Editing a minibinder against a HEAT repeat protein

The target was a HEAT repeat protein from Actinomycetes, or possibly one domain of it.

Target sequence: MGAASSAKVLATGSAWRLTGRAAAGRRLVDAVNQGSENEQTIAAIFLVKAGDRAVPLIHEGLTAYEPSPTLVEILGSIGTDTARLELQRVASNGSPDLAQAAQRALRTLDEIDRSQS

Starting binder sequence: MISEDDLFFSSPLARKFERRKNEYRRSVSSMESSSSGGGGDDDPEEVFDLKVLLRAFDDVLEAMKKRVRRRR

The two are predicted to dock like this:
């Protein structure tokens, strides 16, 4: 269990936002895959807020042992072109559960784009 | 007509964020209105940390809603 209390995940997220150090970002991804629901949710906040900077780290987390579908949901919440490319890779190459989550996220992003025209 | 809220709340993650934010808001309100000695080892920093978390949740939820609402 690498996860600490909610305060430690908050501190890790704040440090990553300020420093950009990959180790802090990797700890957030680990908290999504391995943490309690509360730790997972706090870590997800910082990953969505980081946007494109989180995508390579999420990619690494999706190759982990038993990756969480929440990483796919984070990509959908980031919603940038970079996140869409990763969602497309997951839809094509991921396990069935991850691929299905990626397809749903892509459909939601397409609906948002269509509604914005 | 599909509402912006319907698109936003189709995301399981957005629902989790909203729920957790409301729990933290209730905790801060409770601490500020009825704190009686603050539990010793304790914790003006915990109230501050919760307020920092509330701000982070608000920022992210607003960014996610912006993507649903805005023409970009």
């Amino acid at each position: 269990m690498g996860a600490a209390s909610s305060a430690k995940v908050l501190a890790t997220g704040s440090a990553w936002r300020l420093t950009g150090r990959a180790a802090a970002g990797r700890r957030l991804v680990d908290a999504v895959n391995q943490g309690s629901e509360n730790e997972q949710t706090i870590a997800a906040i910082f990953l969505v807020k980081a946007g494109d900077r989180a995508v390579p780290l999420i990619h690494e987390g999706l190759t982990a042992y038993e990756p969480s579908p929440t990483l796919v949901e984070i990509l959908g919440s980031i919603g940038t072109d970079t996140a869409r490319l990763e969602l497309q890779r997951v839809a094509s190459n991921g396990s069935p559960d991850l691929a299905q989550a990626a397809q749903r996220a892509l459909r939601t992003l397409d609906e948002i784009d269509r509604s914005q025209s | 007509m599909i509402s912006e809220d319907d698109l936003f709340f189709s995301s399981p993650l957005a629902r989790k964020f909203e729920r957790r934010k409301n729990e933290y808001r209730r905790s801060v309100s409770s601490m500020e209105s009825s704190s009686s000695g603050g539990g010793g080892d304790d914790d003006p920093e915990e109230v501050f940390d919760l307020k920092v978390l509330l701000r982070a949740f608000d920022d992210v939820l607003e960014a996610m809603k912006k993507r649903v609402r805005r023409r970009r």

All structures and binding outcomes described here were predicted by computer rather than measured.

1. The first design put alanine in place of Val68, a residue in the binder's third helix that rested against the target's Ile112. Grafting this edit onto the starting binder loosened its predicted grip, so the starting binder remained the parent, the design on which further edits were built. The variant could not be placed reliably on the target. Alanine may have been too short to cover the nonpolar side chain of Ile112.

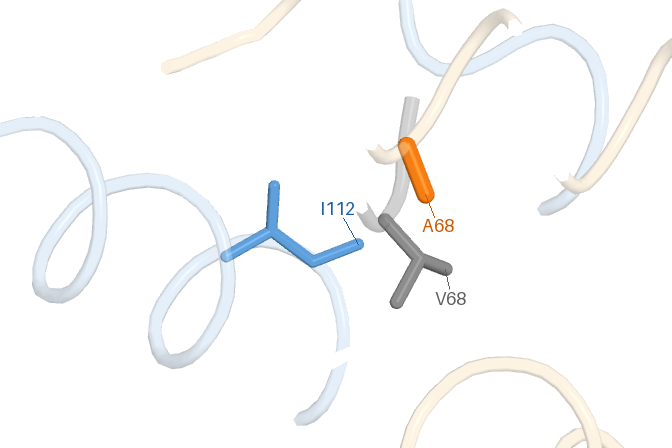
Alanine in place of the binder's Val68 beside the target's Ile112, with the old side chain gray, the new one orange and the target residue blue. Throughout, dashed lines are the polar contacts of just the one model drawn; the text follows the consensus of the predictions, so the two can differ.

2. This design put alanine in place of Pro12, tyrosine in place of Phe17 and histidine in place of Arg20, all in the binder's second helix. Pro12 had touched the target's Glu73, and Phe17 its Thr41, Ala44, Ile45 and Val48. Arg20 had formed a salt bridge with target Glu37 and a hydrogen bond to Asn38. The sequence containing these edits was predicted to bind more loosely and was dropped. Its placement was uncertain. Histidine, shorter and usually neutral, could have lost the salt bridge, but any of the edits might have been responsible.

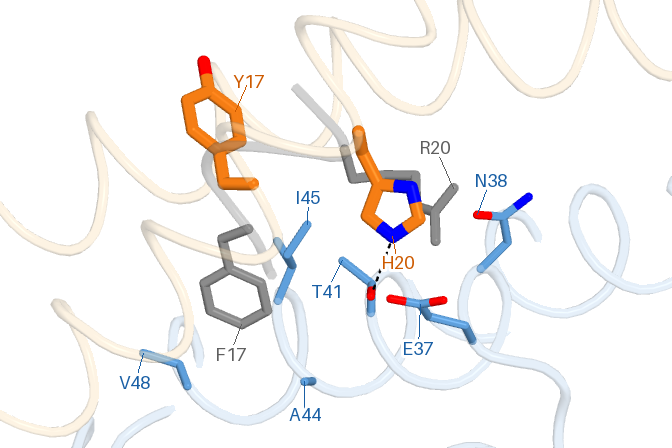
Histidine in place of Arg20 and tyrosine in place of Phe17, with target Glu37, Asn38, Thr41 and Ile45.

3. Next came glutamate in place of Arg20, alanine in place of Leu53 and serine in place of Met64. Arg20 had paired with target Glu37, Leu53 had lain against target Leu10 and Ile42, and Met64 had grazed target Ser77. The bottom line was poorer predicted binding, and the parent stayed. No dependable complex emerged. Repulsion between glutamates and loss of nonpolar packing were both plausible causes.

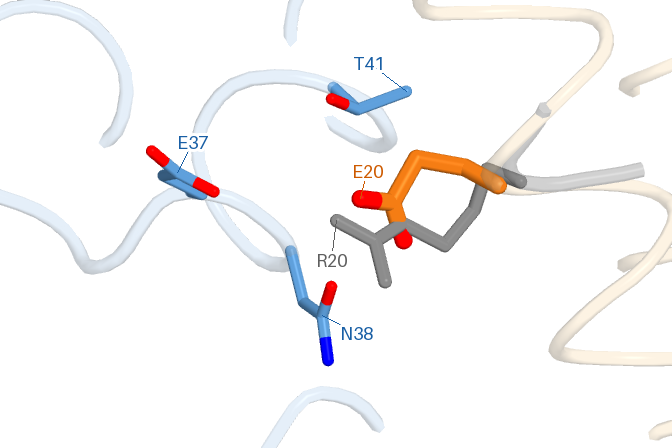
Glutamate in place of Arg20, with target Glu37, Asn38 and Thr41.

4. The edits were isoleucine in place of Leu53, alanine in place of Val60 and lysine in place of Arg71. Leu53 had touched the target's Leu10 and Ile42, Val60 its Ile45, Val48 and Lys49, and Arg71, in the binder's tail, had brushed its Ser115. Adding these edits left the modelled grip about the same, and they were not kept. Ile53 still met target Ile42, and Ala60 still met Ile45 and Lys49, while a backbone hydrogen bond to target Gln116 passed from binder Arg67 to Val68. Enough packing apparently survived these mild substitutions.

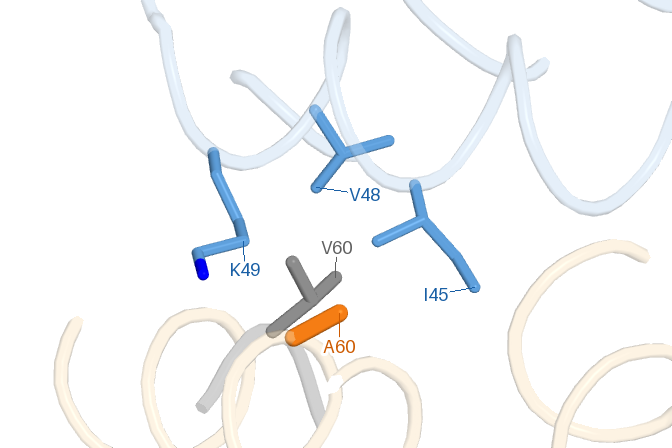
Alanine in place of Val60, with target Ile45, Val48 and Lys49.

5. This design carried glycine in place of Leu13 and tryptophan in place of both Asp49 and Leu53. Leu13 had contacted the target's Glu73 and Ile74, Asp49 its Leu10, and Leu53 its Leu10 and Ile42. The sequence bound more loosely in the prediction and was set aside. Its contacts could not be trusted. Glycine removes a side chain and tends to destabilize helices, while the bulky tryptophans may have crowded the interface.

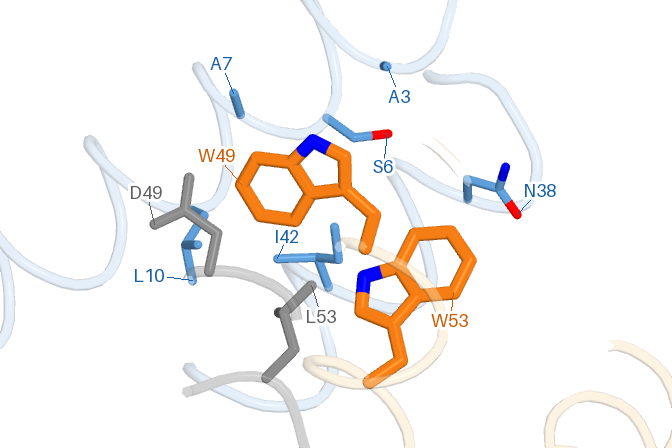
Tryptophan in place of Leu53 and Asp49, with target residues including Ala7, Leu10 and Ile42.

6. Methionine went in place of both Asp49 and Leu53, and glutamine in place of Arg67. The first two had lain against target Leu10. Arg67 had hydrogen-bonded to the backbone of target Ser77 and Ile78, and through its own backbone to Gln116. The net result was poorer computed binding, leaving the parent as it was. No clear binding arrangement was found. One possibility was that glutamine lacked the reach and charge that suit arginine to backbone carbonyls.

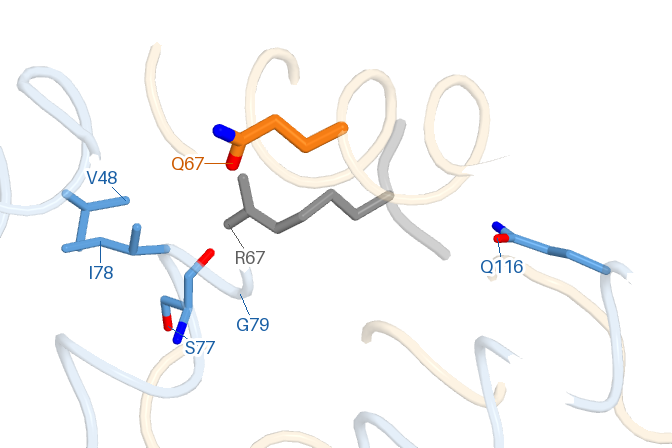
Glutamine in place of Arg67, with target residues including Ser77, Ile78 and Gln116.

7. The only edit was valine in place of Asp49, which had leaned on target Leu10 from the binder's third helix. Grafting it onto the parent improved the predicted grip, and this design became the parent. Val49 settled against target Ala7. Farther along the helix, binder Ala56 gained contact with target Ile45, and Met64 with target Val48. Binder Arg67 gained a hydrogen bond to the backbone of Val48 and lost its bond to Gln116. Removing a charge from beside a nonpolar patch probably let the helix sit more snugly.

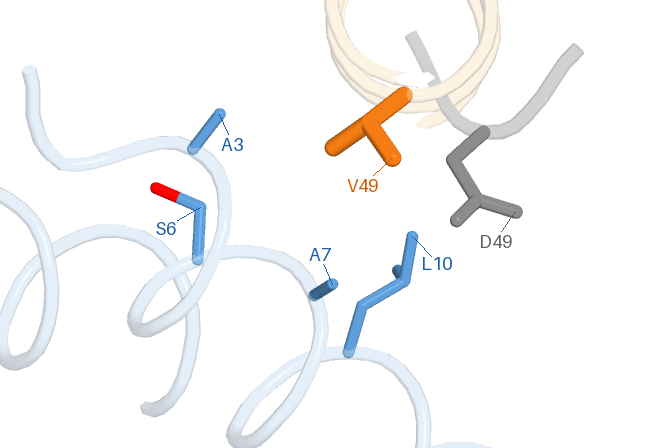
Valine in place of Asp49, with target Ala3, Ser6, Ala7 and Leu10.

8. This design put methionine in place of Phe17, histidine in place of Tyr24 and asparagine in place of Arg72. Phe17 had covered the target's Thr41, Ala44, Ile45 and Val48, Tyr24 had hydrogen-bonded to its Asn38, and the terminal Arg72 had touched its Gln116. The sequence was predicted to bind far more loosely and was discarded. It had no reliable position on the target. Losing the broad phenyl ring or the tyrosine hydroxyl may have mattered, though their effects were not separated.

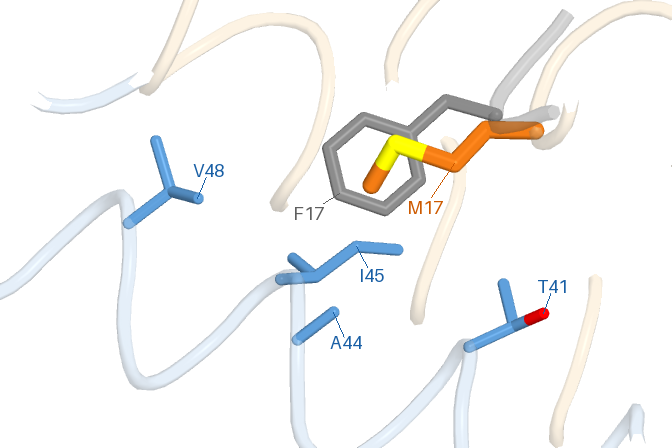
Methionine in place of Phe17, with target Thr41, Ala44, Ile45 and Val48.

9. The edits were arginine in place of Glu4, isoleucine in place of Leu13 and tyrosine in place of Phe57. Glu4, in the binder's first helix, had touched the target's Gln116, Leu13 its Ala44, Glu73 and Ile74, and Phe57 its Thr41 and Ile45. The upshot was poorer predicted binding, and the parent was retained. The new interface was uncertain. A buried tyrosine hydroxyl or the different branching of isoleucine could have disturbed the fit.

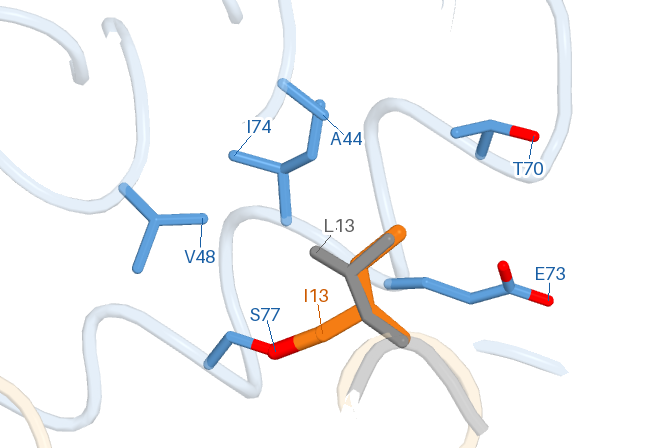
Isoleucine in place of Leu13, with target residues including Ala44, Glu73 and Ile74.

10. Methionine went in place of Phe8, a first-helix residue that only skimmed target Ile112. This edit left the computed grip essentially unchanged and was not carried forward. Met8 made fuller contact with Ile112, but the extra packing evidently added little, perhaps because holding a flexible side chain still has its own cost.

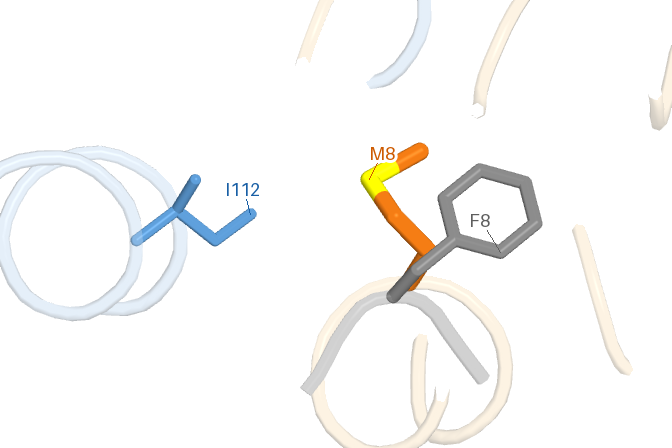
Methionine in place of Phe8, with target Ile112.

11. This design had glutamate in place of Leu7, phenylalanine in place of Asp59 and proline in place of Arg69. Leu7 had lightly touched the target's Thr108, Glu111, Ile112 and Ser115, and Asp59 its Lys49, while Arg69 had no lasting partner. The sequence was expected to bind more loosely and was dropped. How it would sit was unclear. The new glutamate may have repelled target Glu111, phenylalanine gave up a charge complementary to Lys49, and proline could have distorted the end of the binder's third helix.

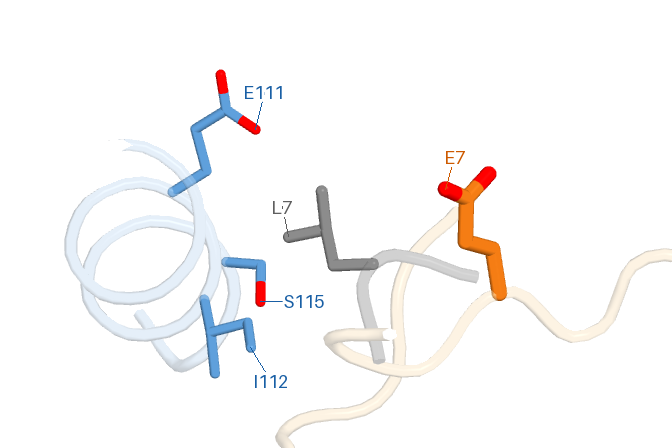
Glutamate in place of Leu7, laid onto the parent's pose, with target Glu111, Ile112 and Ser115.

12. The single edit was leucine in place of Phe57, which had pressed against target Thr41 and Ile45 from the third helix. The bottom line was greatly improved predicted binding, and this design became the parent. Leu57 kept only the contact with Ile45. Binder Lys16 gained a hydrogen bond to target Thr70, and binder Glu46 and Leu50 reached target Met1. Meanwhile Val49 left target Ala7, and Arg67 lost a hydrogen bond to the backbone of target Lys49. A smaller side chain that was still nonpolar probably allowed the helices to settle differently against the target.

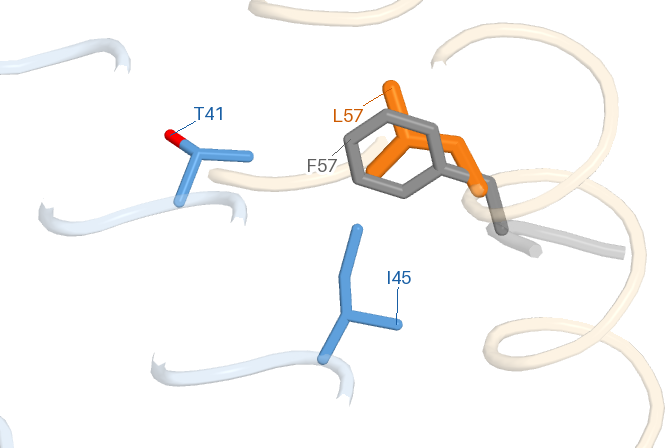
Leucine in place of Phe57, with target Thr41 and Ile45.

13. Next came serine in place of Glu4, phenylalanine in place of Glu45 and lysine in place of Arg71. In this parent Glu4 had no persistent contact, Glu45 just reached target Ala3 from the third helix, and Arg71 lay against target Gln116. Grafting on these edits improved the modelled grip, and all were carried into the new parent. Phe45 rested on Ala3, and neighboring Glu46 gained a hydrogen bond to the backbone of target Met1. Ser4 found no steady partner, and Lys71 only brushed Gln116. Better coverage of the target's amino terminus was a plausible reason, although no edit was tested alone.

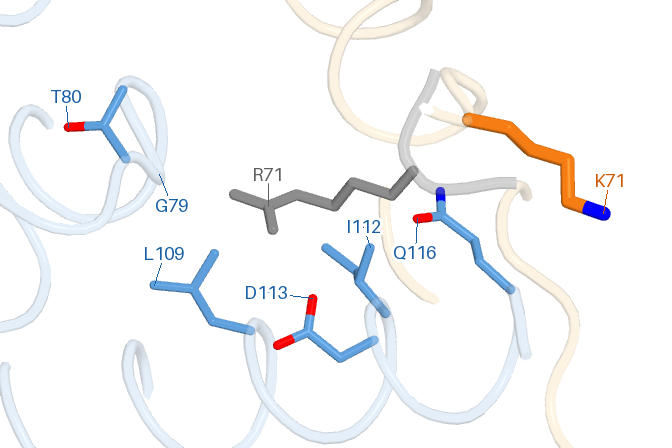
Lysine in place of Arg71, with target residues including Ile112, Asp113 and Gln116.

14. This design put isoleucine in place of Phe17, methionine in place of Val52 and tryptophan in place of Arg67. Phe17 had covered the target's Thr41, Ala44 and Ile45, Val52 had touched its Leu10, and Arg67 had hydrogen-bonded to its backbone at Val48 and Ser77. The sequence was predicted to bind far more loosely and was rejected. No trustworthy arrangement emerged. Tryptophan probably could not reproduce the arginine's bonds, and isoleucine may have filled the ring's space poorly.

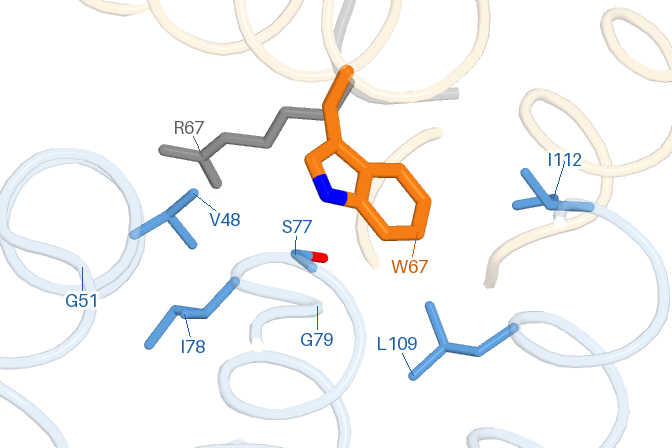
Tryptophan in place of Arg67, with target residues including Val48, Ser77 and Ile78.

15. Glutamine went in place of Ala56, which had sat against target Ile45. On balance, predicted binding was about the same, so the parent stayed. Gln56 kept that contact and added a hydrogen bond to target Lys49, and binder Glu23 no longer lay close to the like-charged target Glu37. The new bond may have done little more than replace bonds to water.

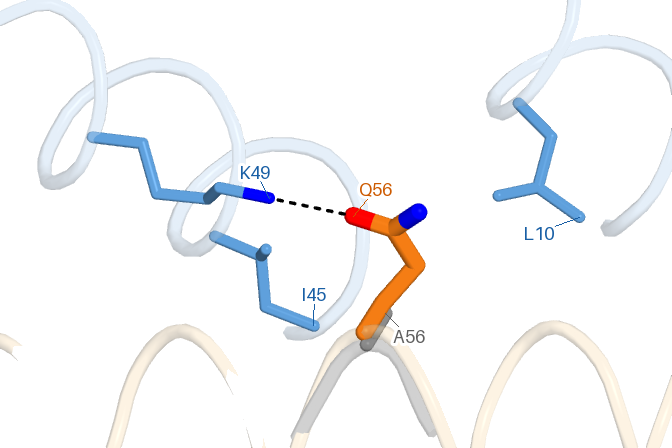
Glutamine in place of Ala56, with target Leu10, Ile45 and Lys49.

16. The edits were phenylalanine in place of Pro12, methionine in place of Arg67 and tyrosine in place of Arg69. Pro12 had touched the target's Glu73, Arg67 had bonded to its backbone at Val48 and Ser77, and Arg69 had grazed its Gln116. Adding these edits greatly loosened the predicted grip, and none was kept. The complex was too uncertain to interpret. Methionine's side chain cannot donate hydrogen bonds, which may have contributed, as may the added bulk at position 12.

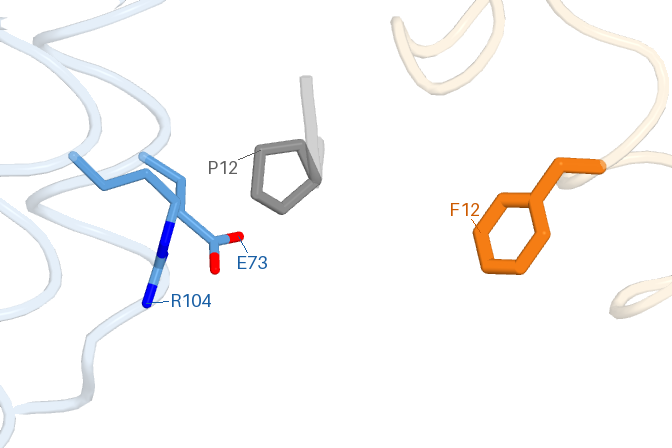
Phenylalanine in place of Pro12, laid onto the parent's pose, with target Glu73 and Arg104.

17. Valine went in place of Leu54, a third-helix residue without consistent target contact. The sequence bound with much the same computed tightness and was not adopted. Val54 also stayed out of the interface, which likely explained the result. Binder Glu23 again moved clear of target Glu37, with no evident benefit.

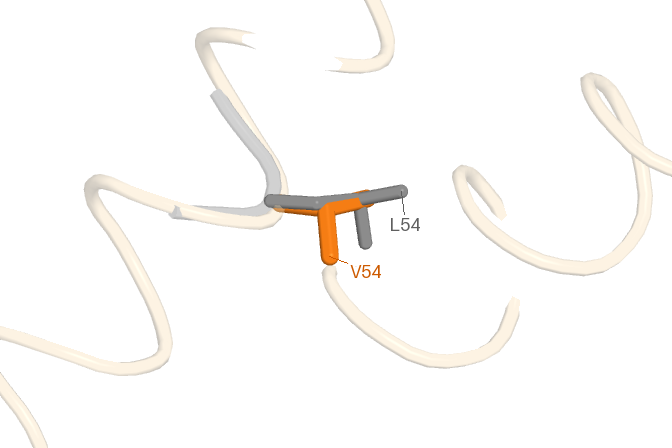
Valine in place of Leu54, with no target residue near enough to draw.

18. This design had histidine in place of Lys16, which had formed a hydrogen bond to target Thr70 and a salt bridge with target Glu73 from the second helix. Overall, predicted binding was essentially unaffected, and the parent stood. His16 hydrogen-bonded to target Thr41 instead, and the close approach of binder Glu23 to target Glu37 disappeared. These changes may have offset the lost interactions.

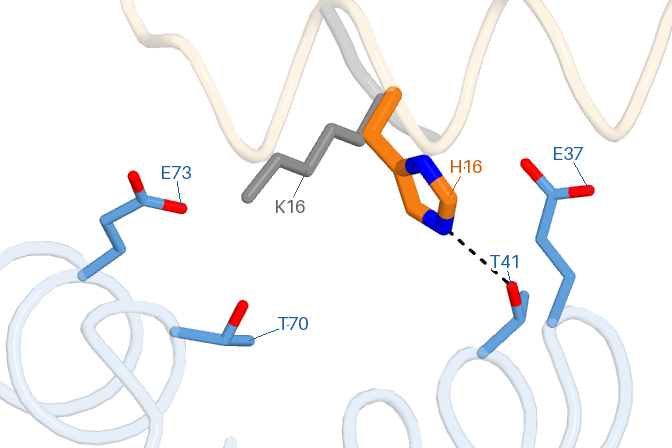
Histidine in place of Lys16, with target Glu37, Thr41, Thr70 and Glu73.

19. Isoleucine went in place of Asp43, which lay early in the third helix and had no regular partner on the target. Grafting it onto the parent left the predicted grip about the same, and it was not kept. Ile43 found no partner either, suggesting that a nonpolar side chain offers little without a surface to cover.

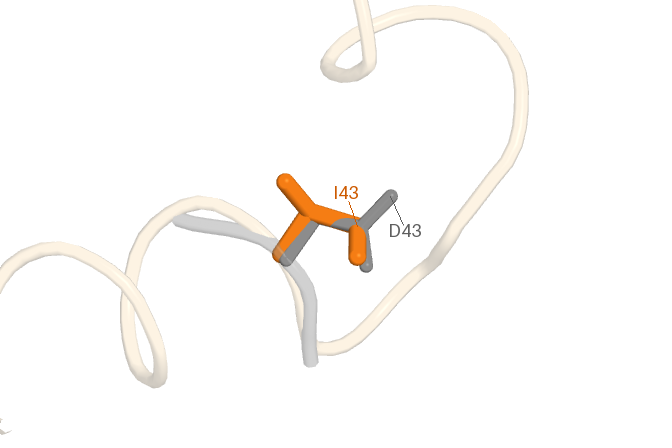
Isoleucine in place of Asp43, with no target residue near enough to draw.

The best design overall was design 13, which was predicted to bind far better than the starting binder. It carried serine in place of Glu4, phenylalanine in place of Glu45, valine in place of Asp49, leucine in place of Phe57 and lysine in place of Arg71.

Final sequence: MISSDDLFFSSPLARKFERRKNEYRRSVSSMESSSSGGGGDDDPFEVFVLKVLLRALDDVLEAMKKRVRRKR

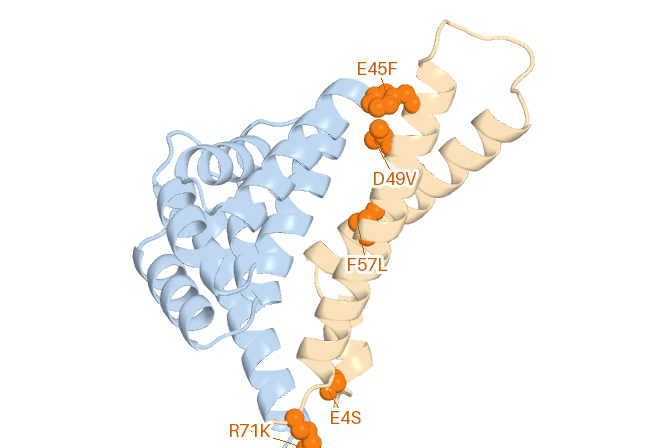
The whole final complex, with the target pale blue, the binder pale orange and the side chains that differ from the start as orange spheres.

The predictions favored a binder with a nonpolar face of moderately sized side chains along the target's Leu10, Ile42, Ile45 and Val48. Binder Val52, Leu53, Ala56, Leu57, Val60 and Met64 supplied it, alongside the ring of Phe17. The clearest lessons came from single edits: valine was preferred to aspartate at binder position 49, leucine strongly to phenylalanine at 57, and valine to alanine at 68, facing target Ile112. Binder Phe45 extended the face to target Ala3, though its benefit was seen only together with other edits.

Around that face, the favored designs kept binder Arg20 and Tyr24 as polar partners for target Glu37 and Asn38, Pro12 and Leu13 against target Glu73, and Arg67 as a long hydrogen-bond donor to the target's backbone. Every design that replaced one of these, or Phe17, had weaker predicted binding. Each also carried other edits, so keeping them was a sensible default rather than a proven need.

The predictions argued for caution with very bulky groups on the nonpolar face and with acidic residues opposite target Glu37 or Glu111, again on the evidence of combined edits. They gave no clear reward for an extra hydrogen bond at binder position 56, or for edits away from the interface at 43 and 54.